The target is an ATP-cone domain-containing protein from Clostridium.

Target sequence: MNVIKKDGSIQNLNIEKIQTSIINASNDINFSLNSSDIKDISNEIITVLNKIRKDNTSTYELVGITIKSLIKLGFRDIAKSYFSHNLI

Starting nanobody, numbered sequentially along the chain: QVQLVESGGGLVQPGGSLRLSCAASGITIRNNIVGWYRQAPGKQRELVARSYTPDFLTYADSVKGRFTISRDNDKSTVYLQMNSLKPEDTAVYYCNIRSTRGNGGPDYESWGQGTQVTVSS

A model of the two together, with the target as the first chain:
């Protein structure tokens, strides 16, 4: 899975960078995710990607999928924090 | 104070079924993550099933297809339906509730005292 970055460059999907961004967003609101939460959020993100894409995605699409996945698992405050860091 | 009381454990033959209940008081479960863990003698406590929302459920691989977590928000009760029980399922089963909000509530995570499930011929 390749990611088209905001500057047009292409990188391989790195789920660990997404996980780090989620952890940073949760820490900004003083909420601690445990390792099983991070695993379940990541699995949902990958599941959605695999249903809609085979080859390429974009940074903007990944941010949107991440926010939707956080909301789906009930982490609404983290999703709001993540939105503030990645779309504003 | 949040209190969690598990019930429904017992002795059952292999292939049998049990339904565990976890009655919560002092909290509504509607907006919280609820789950079931188990601990066999000499082993670490392990996740069995978790409900992040009523519509997002996760299970340990060892129980998929046999166990079902559910909840009744109006009764503040969490359930674990256990079918096709195996001797390997023998453990003390614990209910768990976790807050999903960082708004300064008194409890981040709460555990019950546990209920024994024994699967034996």
């Amino acid at each position: 899975m390749n990611v088209i970055k905001k500057d047009g460059s292409i990188q391989n999907l790195n789920i660990e960078k997404i996980q780090t961004s989620i952890i940073n967003a949760s820490n900004d609101i003083n909420f601690s995710l445990n390792s099983s939460d991070i695993k379940d959020i990541s699995n949902e993100i990958i599941t959605v990607l695999n249903k809609i894409r085979k080859d390429n995605t974009s940074t903007y699409e990944l941010v949107g999928i991440t926010i939707k996945s956080l909301i789906k698992l009930g982490f609404r405050d983290i999703a709001k924090s993540y939105f503030s860091h990645n779309l504003i | 104070q949040v209190q969690l009381v598990e019930s429904g454990g017992g002795l059952v033959q292999p292939g049998g079924s049990l339904r565990l209940s976890c009655a919560a008081s002092g909290i509504t479960i509607r907006n919280n993550i609820v789950g079931w863990y188990r601990q066999a003698p000499g082993k670490q406590r392990e996740l069995v099933a978790r409900s992040y929302t009523p519509d997002f459920l996760t299970y340990a691989d060892s129980v998929k297809g046999r166990f079902t977590i559910s909840r009744d928000n109006d009764k503040s009760t969490v359930y674990l339906q256990m079918n096709s029980l195996k001797p390997e399922d023998t453990a003390v089963y614990y209910c768990n509730i976790r807050s999903t909000r960082g708004n300064g509530g008194p409890d981040y995570e709460s555990w019950g005292q546990g209920t024994q499930v024994t699967v034996s011929s």

Binding was never measured; all structures and effects described here were computed predictions.

Round 1 made the substitutions R98Y/R101M in the binder's CDR3, where Arg98 had formed a salt bridge with target Asp37, and Arg101 with target Asp77. What R98Y/R101M did to predicted binding was weaken it greatly. The variant could not be placed on the target with confidence, plausibly because neutral side chains could not replace the charge pairing. The starting design remained the parent sequence.

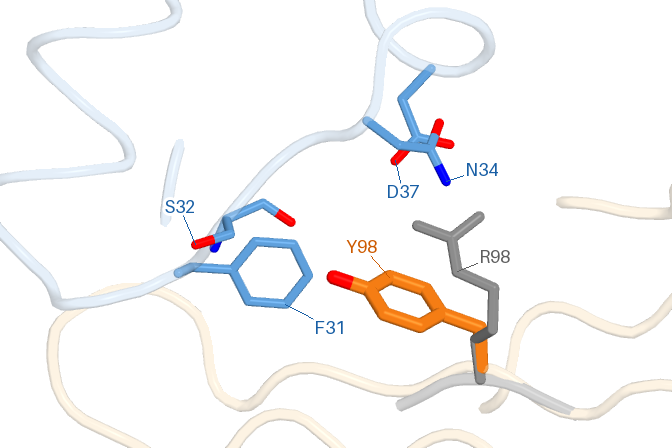
R98Y overlaid on the parent's pose near target Phe31, Asn34 and Asp37, with the old side chain gray, the new one orange and target residues blue. Only one of the repeated predictions is pictured each time, with dashes for its possible hydrogen bonds; the description keeps to bonds found in a majority of the models.

Round 2 tested R50P/G102D. Binder Arg50, in CDR2, had salt-bridged target Asp37 and Asp40, while Gly102 in CDR3 had grazed target Ile29, Phe31 and Asp77. Introducing the pair sharply decreased predicted affinity, and no reliable binding mode emerged. Proline may have distorted the backbone besides removing a charge, and the new aspartate may have repelled target Asp77.

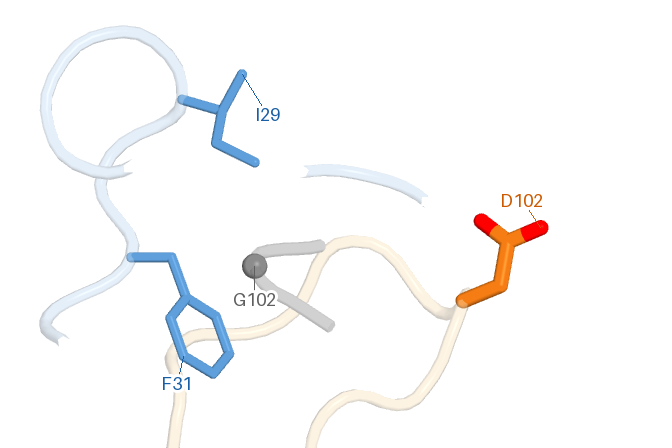
G102D overlaid on the parent's pose beside target Ile29 and Phe31.

In round 3, N31D/T100M changed binder Asn31, a CDR1 residue without lasting contacts, and Thr100, which had lightly touched target Phe31 and Gly74. Placed in the parent sequence, the pair shifted modelled binding favorably and was carried forward. Binder Asp31 stayed clear of the target, but Met100 packed against the target's Gly74 and Phe75 loop. Closer contact there was a likely benefit, although the substitutions were not tested separately.

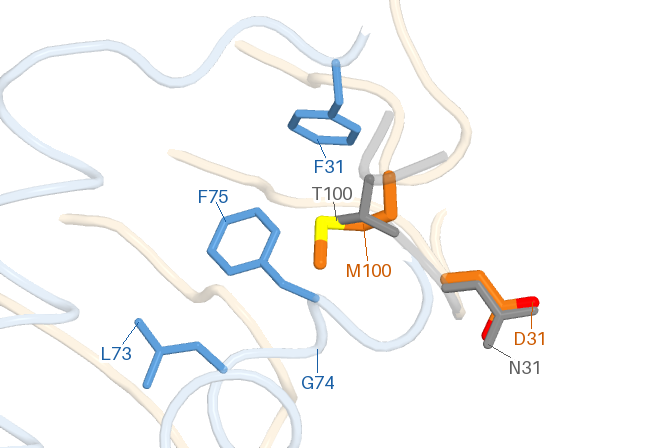
N31D/T100M, shown with target Phe31, Leu73, Gly74 and Phe75.

Round 4 brought Y52N/F56P/R98W. In CDR2, binder Tyr52 had hydrogen-bonded to target Asp37 and Asp40 and packed against Asp40, Leu73 and Phe75. Binder Phe56 had rested on target Glu44, Lys72 and Leu73, and Arg98 had paired with target Asp37. The predicted consequence was greatly weakened binding, with no dependable pose. Losing both CDR2 rings and a positive charge probably removed too much of the interface.

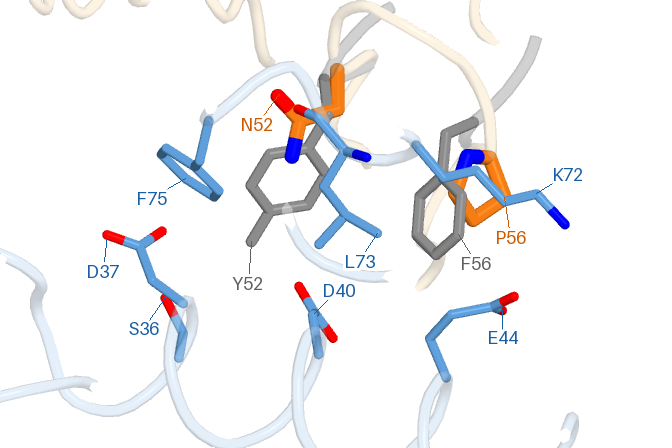
Y52N/F56P overlaid on the parent's pose near target Asp37, Asp40, Glu44 and Leu73.

Round 5, Y52V/F56V, replaced only the binder's CDR2 rings, which had flanked target Leu73. What this did to computed binding was weaken it severely, leaving the pose uncertain. Valine is hydrophobic but short and has no hydroxyl, so hydrophobicity alone seemed insufficient at these positions.

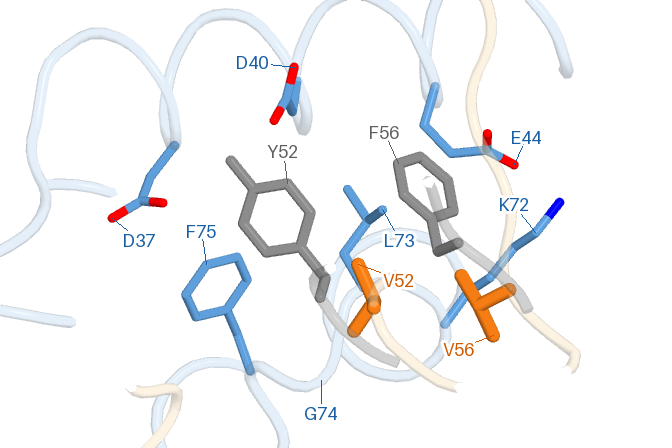
Y52V/F56V, shown with target Asp37, Asp40, Leu73 and Phe75.

Round 6 tried F56W/G102M. Binder Phe56 had lain against target Glu44, Lys72 and Leu73, and Gly102 had brushed target Asn30 and Phe31. Introducing these substitutions greatly decreased expected affinity, and no convincing complex formed. Both added bulk, so crowding at either site was a possible cause.

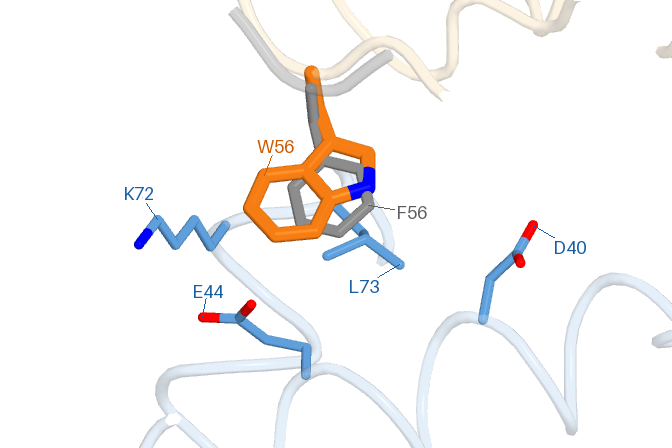
F56W beside target Glu44, Lys72 and Leu73.

Round 7 combined R50N/T53I/F56Y in CDR2. Binder Arg50 had bonded to target Ser36, Asp37 and Asp40, Thr53 had skimmed target Lys72, Leu73 and Gly74, and Phe56 had packed on target Glu44, Lys72 and Leu73. In the parent sequence, the trio left predicted binding about where it was and was not kept. Binder Asn50 hydrogen-bonded to target Ser36 and Asp40, Tyr56 hydrogen-bonded to target Glu44, and Ile53 remained peripheral. In the binder's framework, Tyr37 gained hydrogen bonds to target Asn34 and Ser36, and Leu47 packed on that serine. These additions may have offset the lost salt bridges.

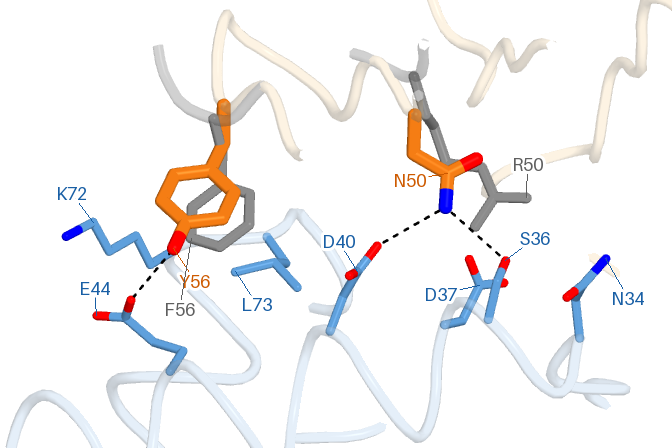
R50N/F56Y, shown with target Asn34, Ser36, Asp40 and Glu44.

Round 8 tested Y52P/N103Y. Binder Tyr52 had linked the target's Asp37 and Asp40 to its Leu73 and Phe75, whereas Asn103 had only grazed target Asn30. The modelled consequence was much weaker binding, without a trustworthy pose. The likelier cause was proline, which lacks tyrosine's aromatic surface and hydroxyl and restricts the backbone.

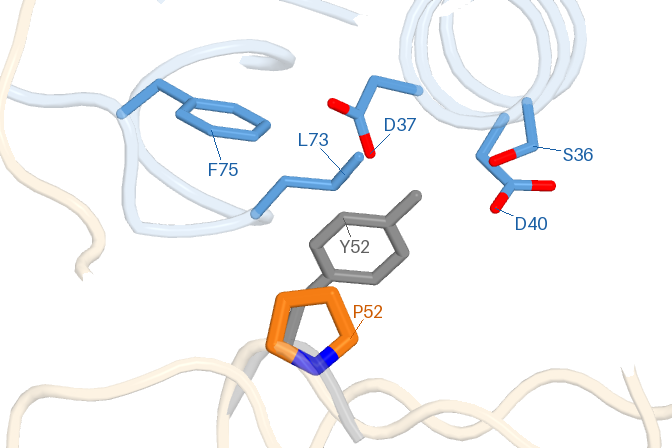
Y52P overlaid on the parent's pose near target Asp37, Asp40, Leu73 and Phe75.

In round 9, R50K/G102A changed binder Arg50, the partner of target Ser36, Asp37 and Asp40, and Gly102, which had brushed target Asn30 and Phe31. What R50K/G102A did to predicted binding was strengthen it, and this became the parent sequence. Binder Lys50 retained the bonds to target Ser36 and Asp37 but not Asp40, while Ala102 lightly touched target Ile29, Phe31 and Asp77. The contacts did not explain the gain, though lysine may have fitted more easily or alanine steadied CDR3.

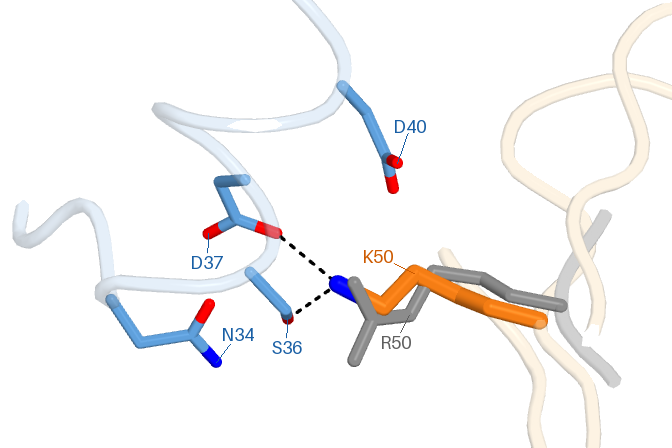
R50K beside target Ser36, Asp37 and Asp40.

Round 10 tried T53D/F56Y/R101F. Binder Thr53 had skimmed target Lys72 through Gly74, Phe56 had packed on target Glu44, Lys72 and Leu73, and Arg101 by now only grazed target Phe31. Introducing the trio decreased computed affinity. Binder Asp53 nevertheless made a backbone-to-backbone hydrogen bond with target Gly74, Tyr56 added one to target Glu44, and Phe101 stayed marginal. Adding a negative charge and removing a positive one may have been costly against this acidic surface.

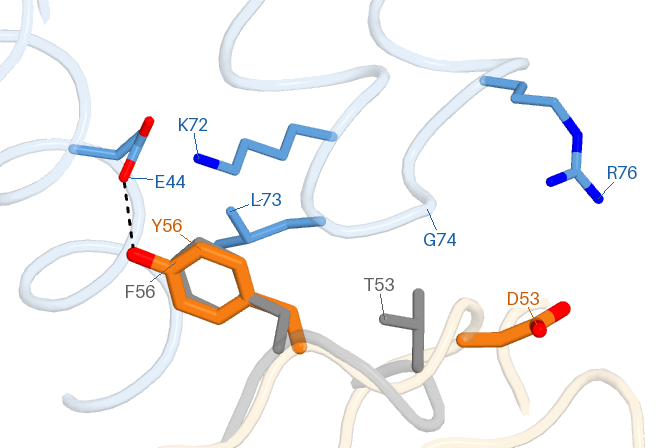
T53D/F56Y, shown with target Glu44, Lys72, Leu73 and Gly74.

Round 11 made T58V/G104S. Binder Thr58, in CDR2, had both hydrogen-bonded to and packed against target Asp40, while Gly104 had no persistent contact. Placed in the parent sequence, the pair left expected binding essentially where it was and was set aside. Binder Val58 kept the packing, and Ser104 brushed target Asn30. Since valine resembles threonine in shape, the hydroxyl appeared dispensable.

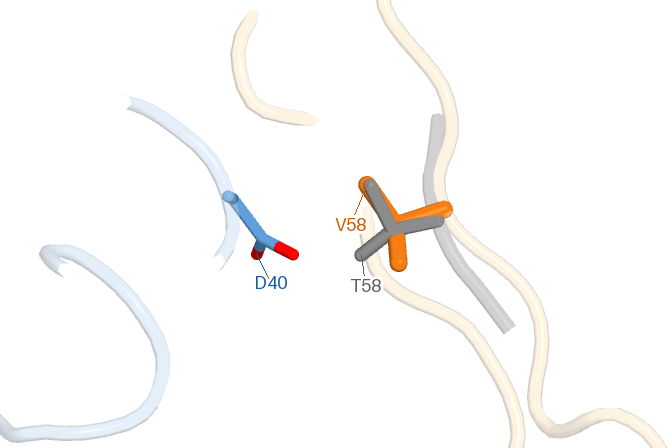
T58V beside target Asp40.

Round 12 tested F56L/S99R. Binder Phe56 had spanned target Glu44, Lys72 and Leu73, and Ser99 in CDR3 had just reached target Phe31. The predicted consequence was severely weakened binding. Binder Arg99 packed on target Phe31 and hydrogen-bonded to the backbone of target Asn30, but Leu56 held only target Leu73. A broad, flat ring seemed necessary to cover that patch, although the arginine could also have done harm.

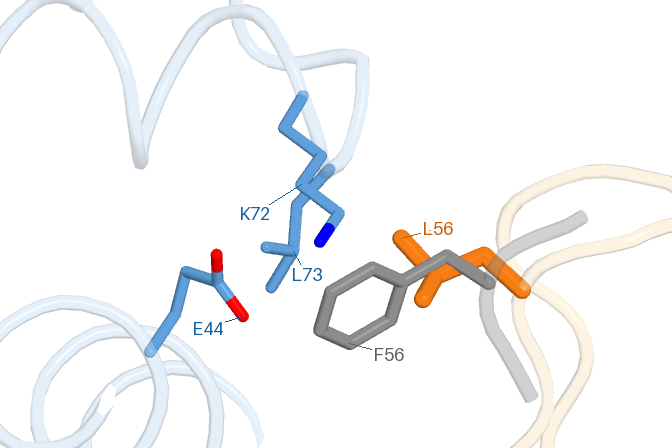
F56L beside target Glu44, Lys72 and Leu73.

Round 13 introduced K50R/A102F/G105A. Binder Lys50 had bonded to target Ser36 and Asp37, Ala102 had grazed target Ile29, Phe31 and Asp77, and Gly105 had no regular partner. What the trio did to modelled binding was weaken it greatly. Binder Arg50 regained the salt bridge to target Asp40 and Phe102 packed on target Asp77, while Thr58 lost its hydrogen bond to target Asp40 and Ala105 made no lasting contact. Reverting to arginine may have contributed, and bulk at binder position 102 again came under suspicion.

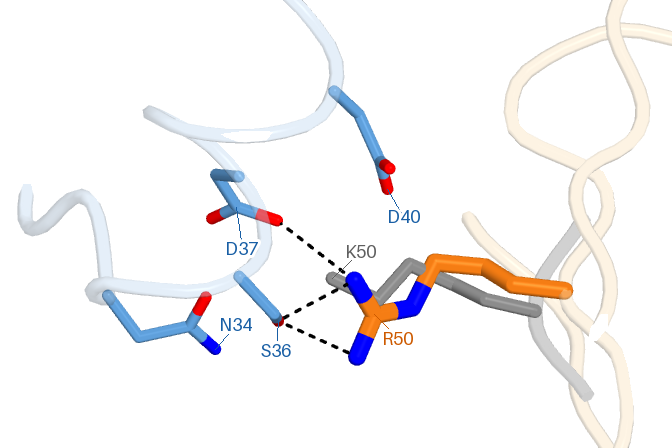
K50R beside target Ser36, Asp37 and Asp40.

Round 14, F56Y/G104S, altered the binder ring lying on target Glu44, Lys72 and Leu73, along with a CDR3 glycine that had no stable contact. Introducing the pair left predicted affinity about unchanged, so the parent sequence stood. Binder Tyr56 kept the packing and hydrogen-bonded to target Glu44, while Ser104 found no partner. The new bond may only have repaid the cost of displacing water from the polar groups.

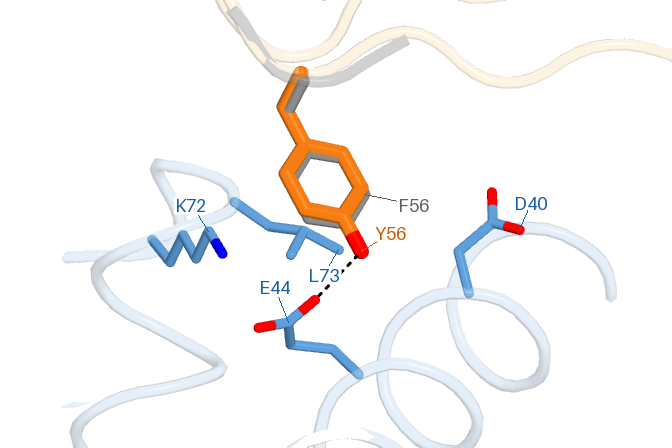
F56Y beside target Glu44, Lys72 and Leu73.

Round 15 tried Y52L/G105V/D107P. Binder Tyr52 had engaged target Asp37, Asp40, Leu73 and Phe75, and Gly105 nothing consistently. Binder Asp107, in CDR3, had packed on target Phe31 and hydrogen-bonded to the backbone of target Ser32. In the parent sequence, the trio shifted computed binding very unfavorably. Binder Leu52 still packed on target Asp40, Leu73 and Phe75, and Pro107 on target Asn30 and Phe31, but their hydrogen bonds were gone and Val105 added nothing. Binder Phe56 traded target Glu44 and Lys72 for Asp40, which Thr58 no longer packed against. Tyrosine's hydrogen bonds may therefore have helped position the whole of CDR2.

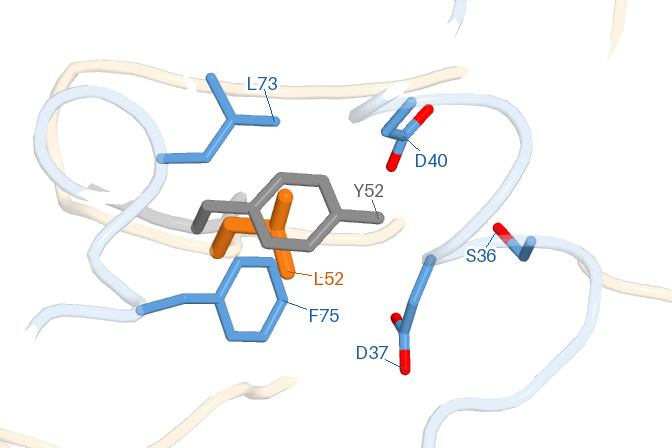
Y52L beside target Asp37, Asp40, Leu73 and Phe75.

Round 16 combined T58V/M100N/G104S. Binder Thr58 had bonded to target Asp40, Met100 had packed on target Gly74 and Phe75, and Gly104 had no steady partner. The predicted consequence was strengthened binding, and all three substitutions were carried forward. Binder Val58 packed on target Asp40, Ser104 stayed free, and Asn100 hydrogen-bonded to the backbone of target Gly74. Because T58V/G104S had been neutral in the same parent, M100N was the likely source of the gain, its amide apparently suiting the loop's exposed backbone.

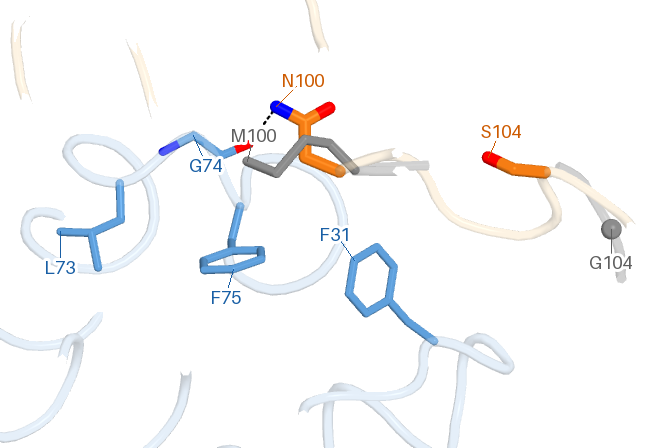
M100N/G104S, shown with target Phe31, Leu73, Gly74 and Phe75.

Round 17 tested Y52W/F56L/R101K. Binder Tyr52 had bonded to target Asp37 and Asp40 and shared target Leu73 with Phe56, while Arg101 had brushed target Phe31 and Asp77. What these substitutions did to expected binding was weaken it drastically, and no credible pose remained. Tryptophan is larger than tyrosine and lacks its hydroxyl, and leucine had covered less surface in round 12, so the CDR2 changes were the main suspects.

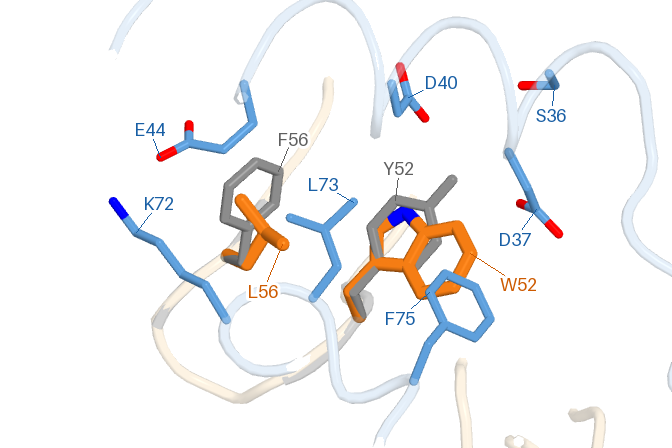
Y52W/F56L overlaid on the parent's pose near target Asp37, Asp40, Glu44 and Leu73.

Round 18 made F56Y/N103R. Binder Phe56 had rested on target Glu44, Lys72 and Leu73, and Asn103 had grazed target Ile29 and Asn30. Introducing the pair left modelled affinity roughly unchanged, and it was not adopted. Binder Tyr56 again added a hydrogen bond to target Glu44, while Arg103 made no lasting contact. A positive charge without a partner seemed to offer little.

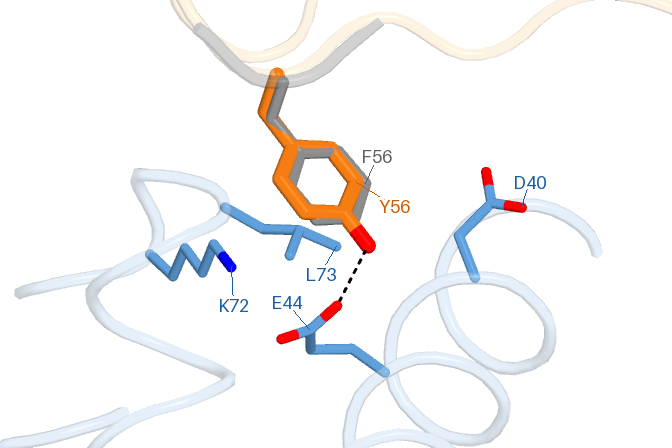
F56Y, shown with target Asp40, Glu44, Lys72 and Leu73.

Round 19 tried K50R/F56Y/N100T. Binder Lys50 had by now bonded to target Asp40 as well as Ser36 and Asp37, Phe56 had held its usual patch around target Leu73, and Asn100 had bonded to the backbone of target Gly74. Placed in the parent sequence, the trio shifted predicted binding unfavorably. Binder Arg50 kept lysine's partners, Tyr56 bonded to target Glu44, and Thr100 kept the backbone bond while packing on target Gly74 and Phe75. Binder Tyr52, however, stopped packing on target Asp37. Since F56Y had been tolerated, a subtly poorer fit at binder position 50 or 100 seemed likelier.

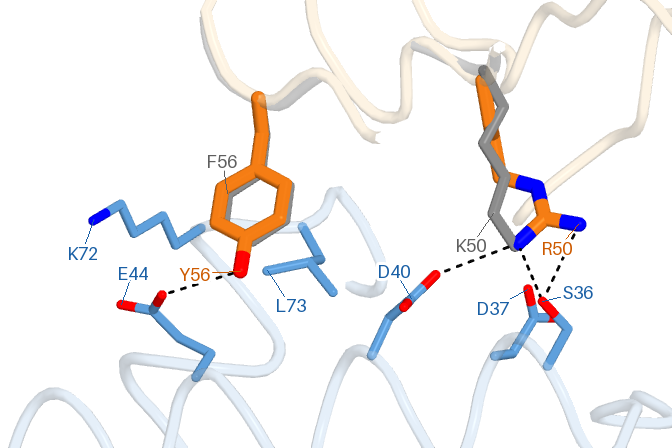
K50R/F56Y, shown with target Ser36, Asp37, Asp40 and Glu44.

The best design was therefore that of round 16, carrying N31D/R50K/T58V/T100N/G102A/G104S, with a confidently modelled interface and far better predicted binding than the start.

Final sequence: QVQLVESGGGLVQPGGSLRLSCAASGITIRDNIVGWYRQAPGKQRELVAKSYTPDFLVYADSVKGRFTISRDNDKSTVYLQMNSLKPEDTAVYYCNIRSNRANSGPDYESWGQGTQVTVSS

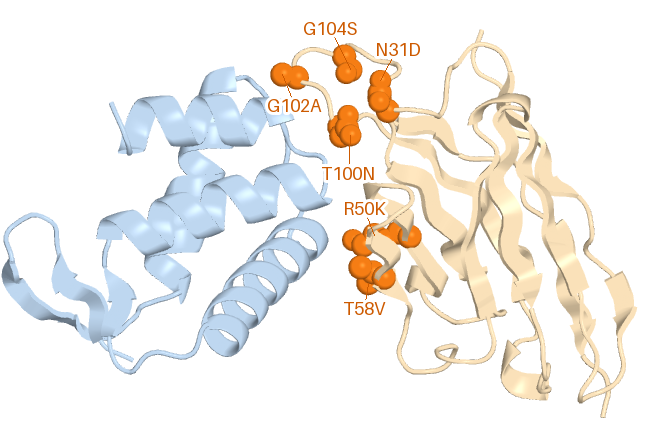
The final complex, with the target pale blue, the binder pale orange and side chains differing from the start as orange spheres.

Overall, the predictions favored a binder that met the target's helical Asp37 and Asp40 with positive charges and hydrogen bond donors, and covered its Leu73 and Phe75 with hydrophobic groups. Binder Tyr52 did both, and every variant replacing it fared far worse, though always alongside other substitutions. Binder position 56 suited phenylalanine or tyrosine against target Glu44, Lys72 and Leu73. Lysine was the preferred residue at binder position 50, with Arg98 also pairing with target Asp37.

Around that core, the favored binder had Ile33 on target Phe75, valine or threonine at 58 on target Asp40, and asparagine at 100 for the backbone of target Gly74. Its small Ala102 ultimately packed on target Ile29 and Asp77 and bonded to the latter through its backbone. The predictions argued against variants with proline in CDR2, aliphatic residues or tryptophan at binder positions 52 and 56, bulky or acidic residues at 102, or loss of Arg98. Extra contacts alone were no guarantee of stronger predicted binding.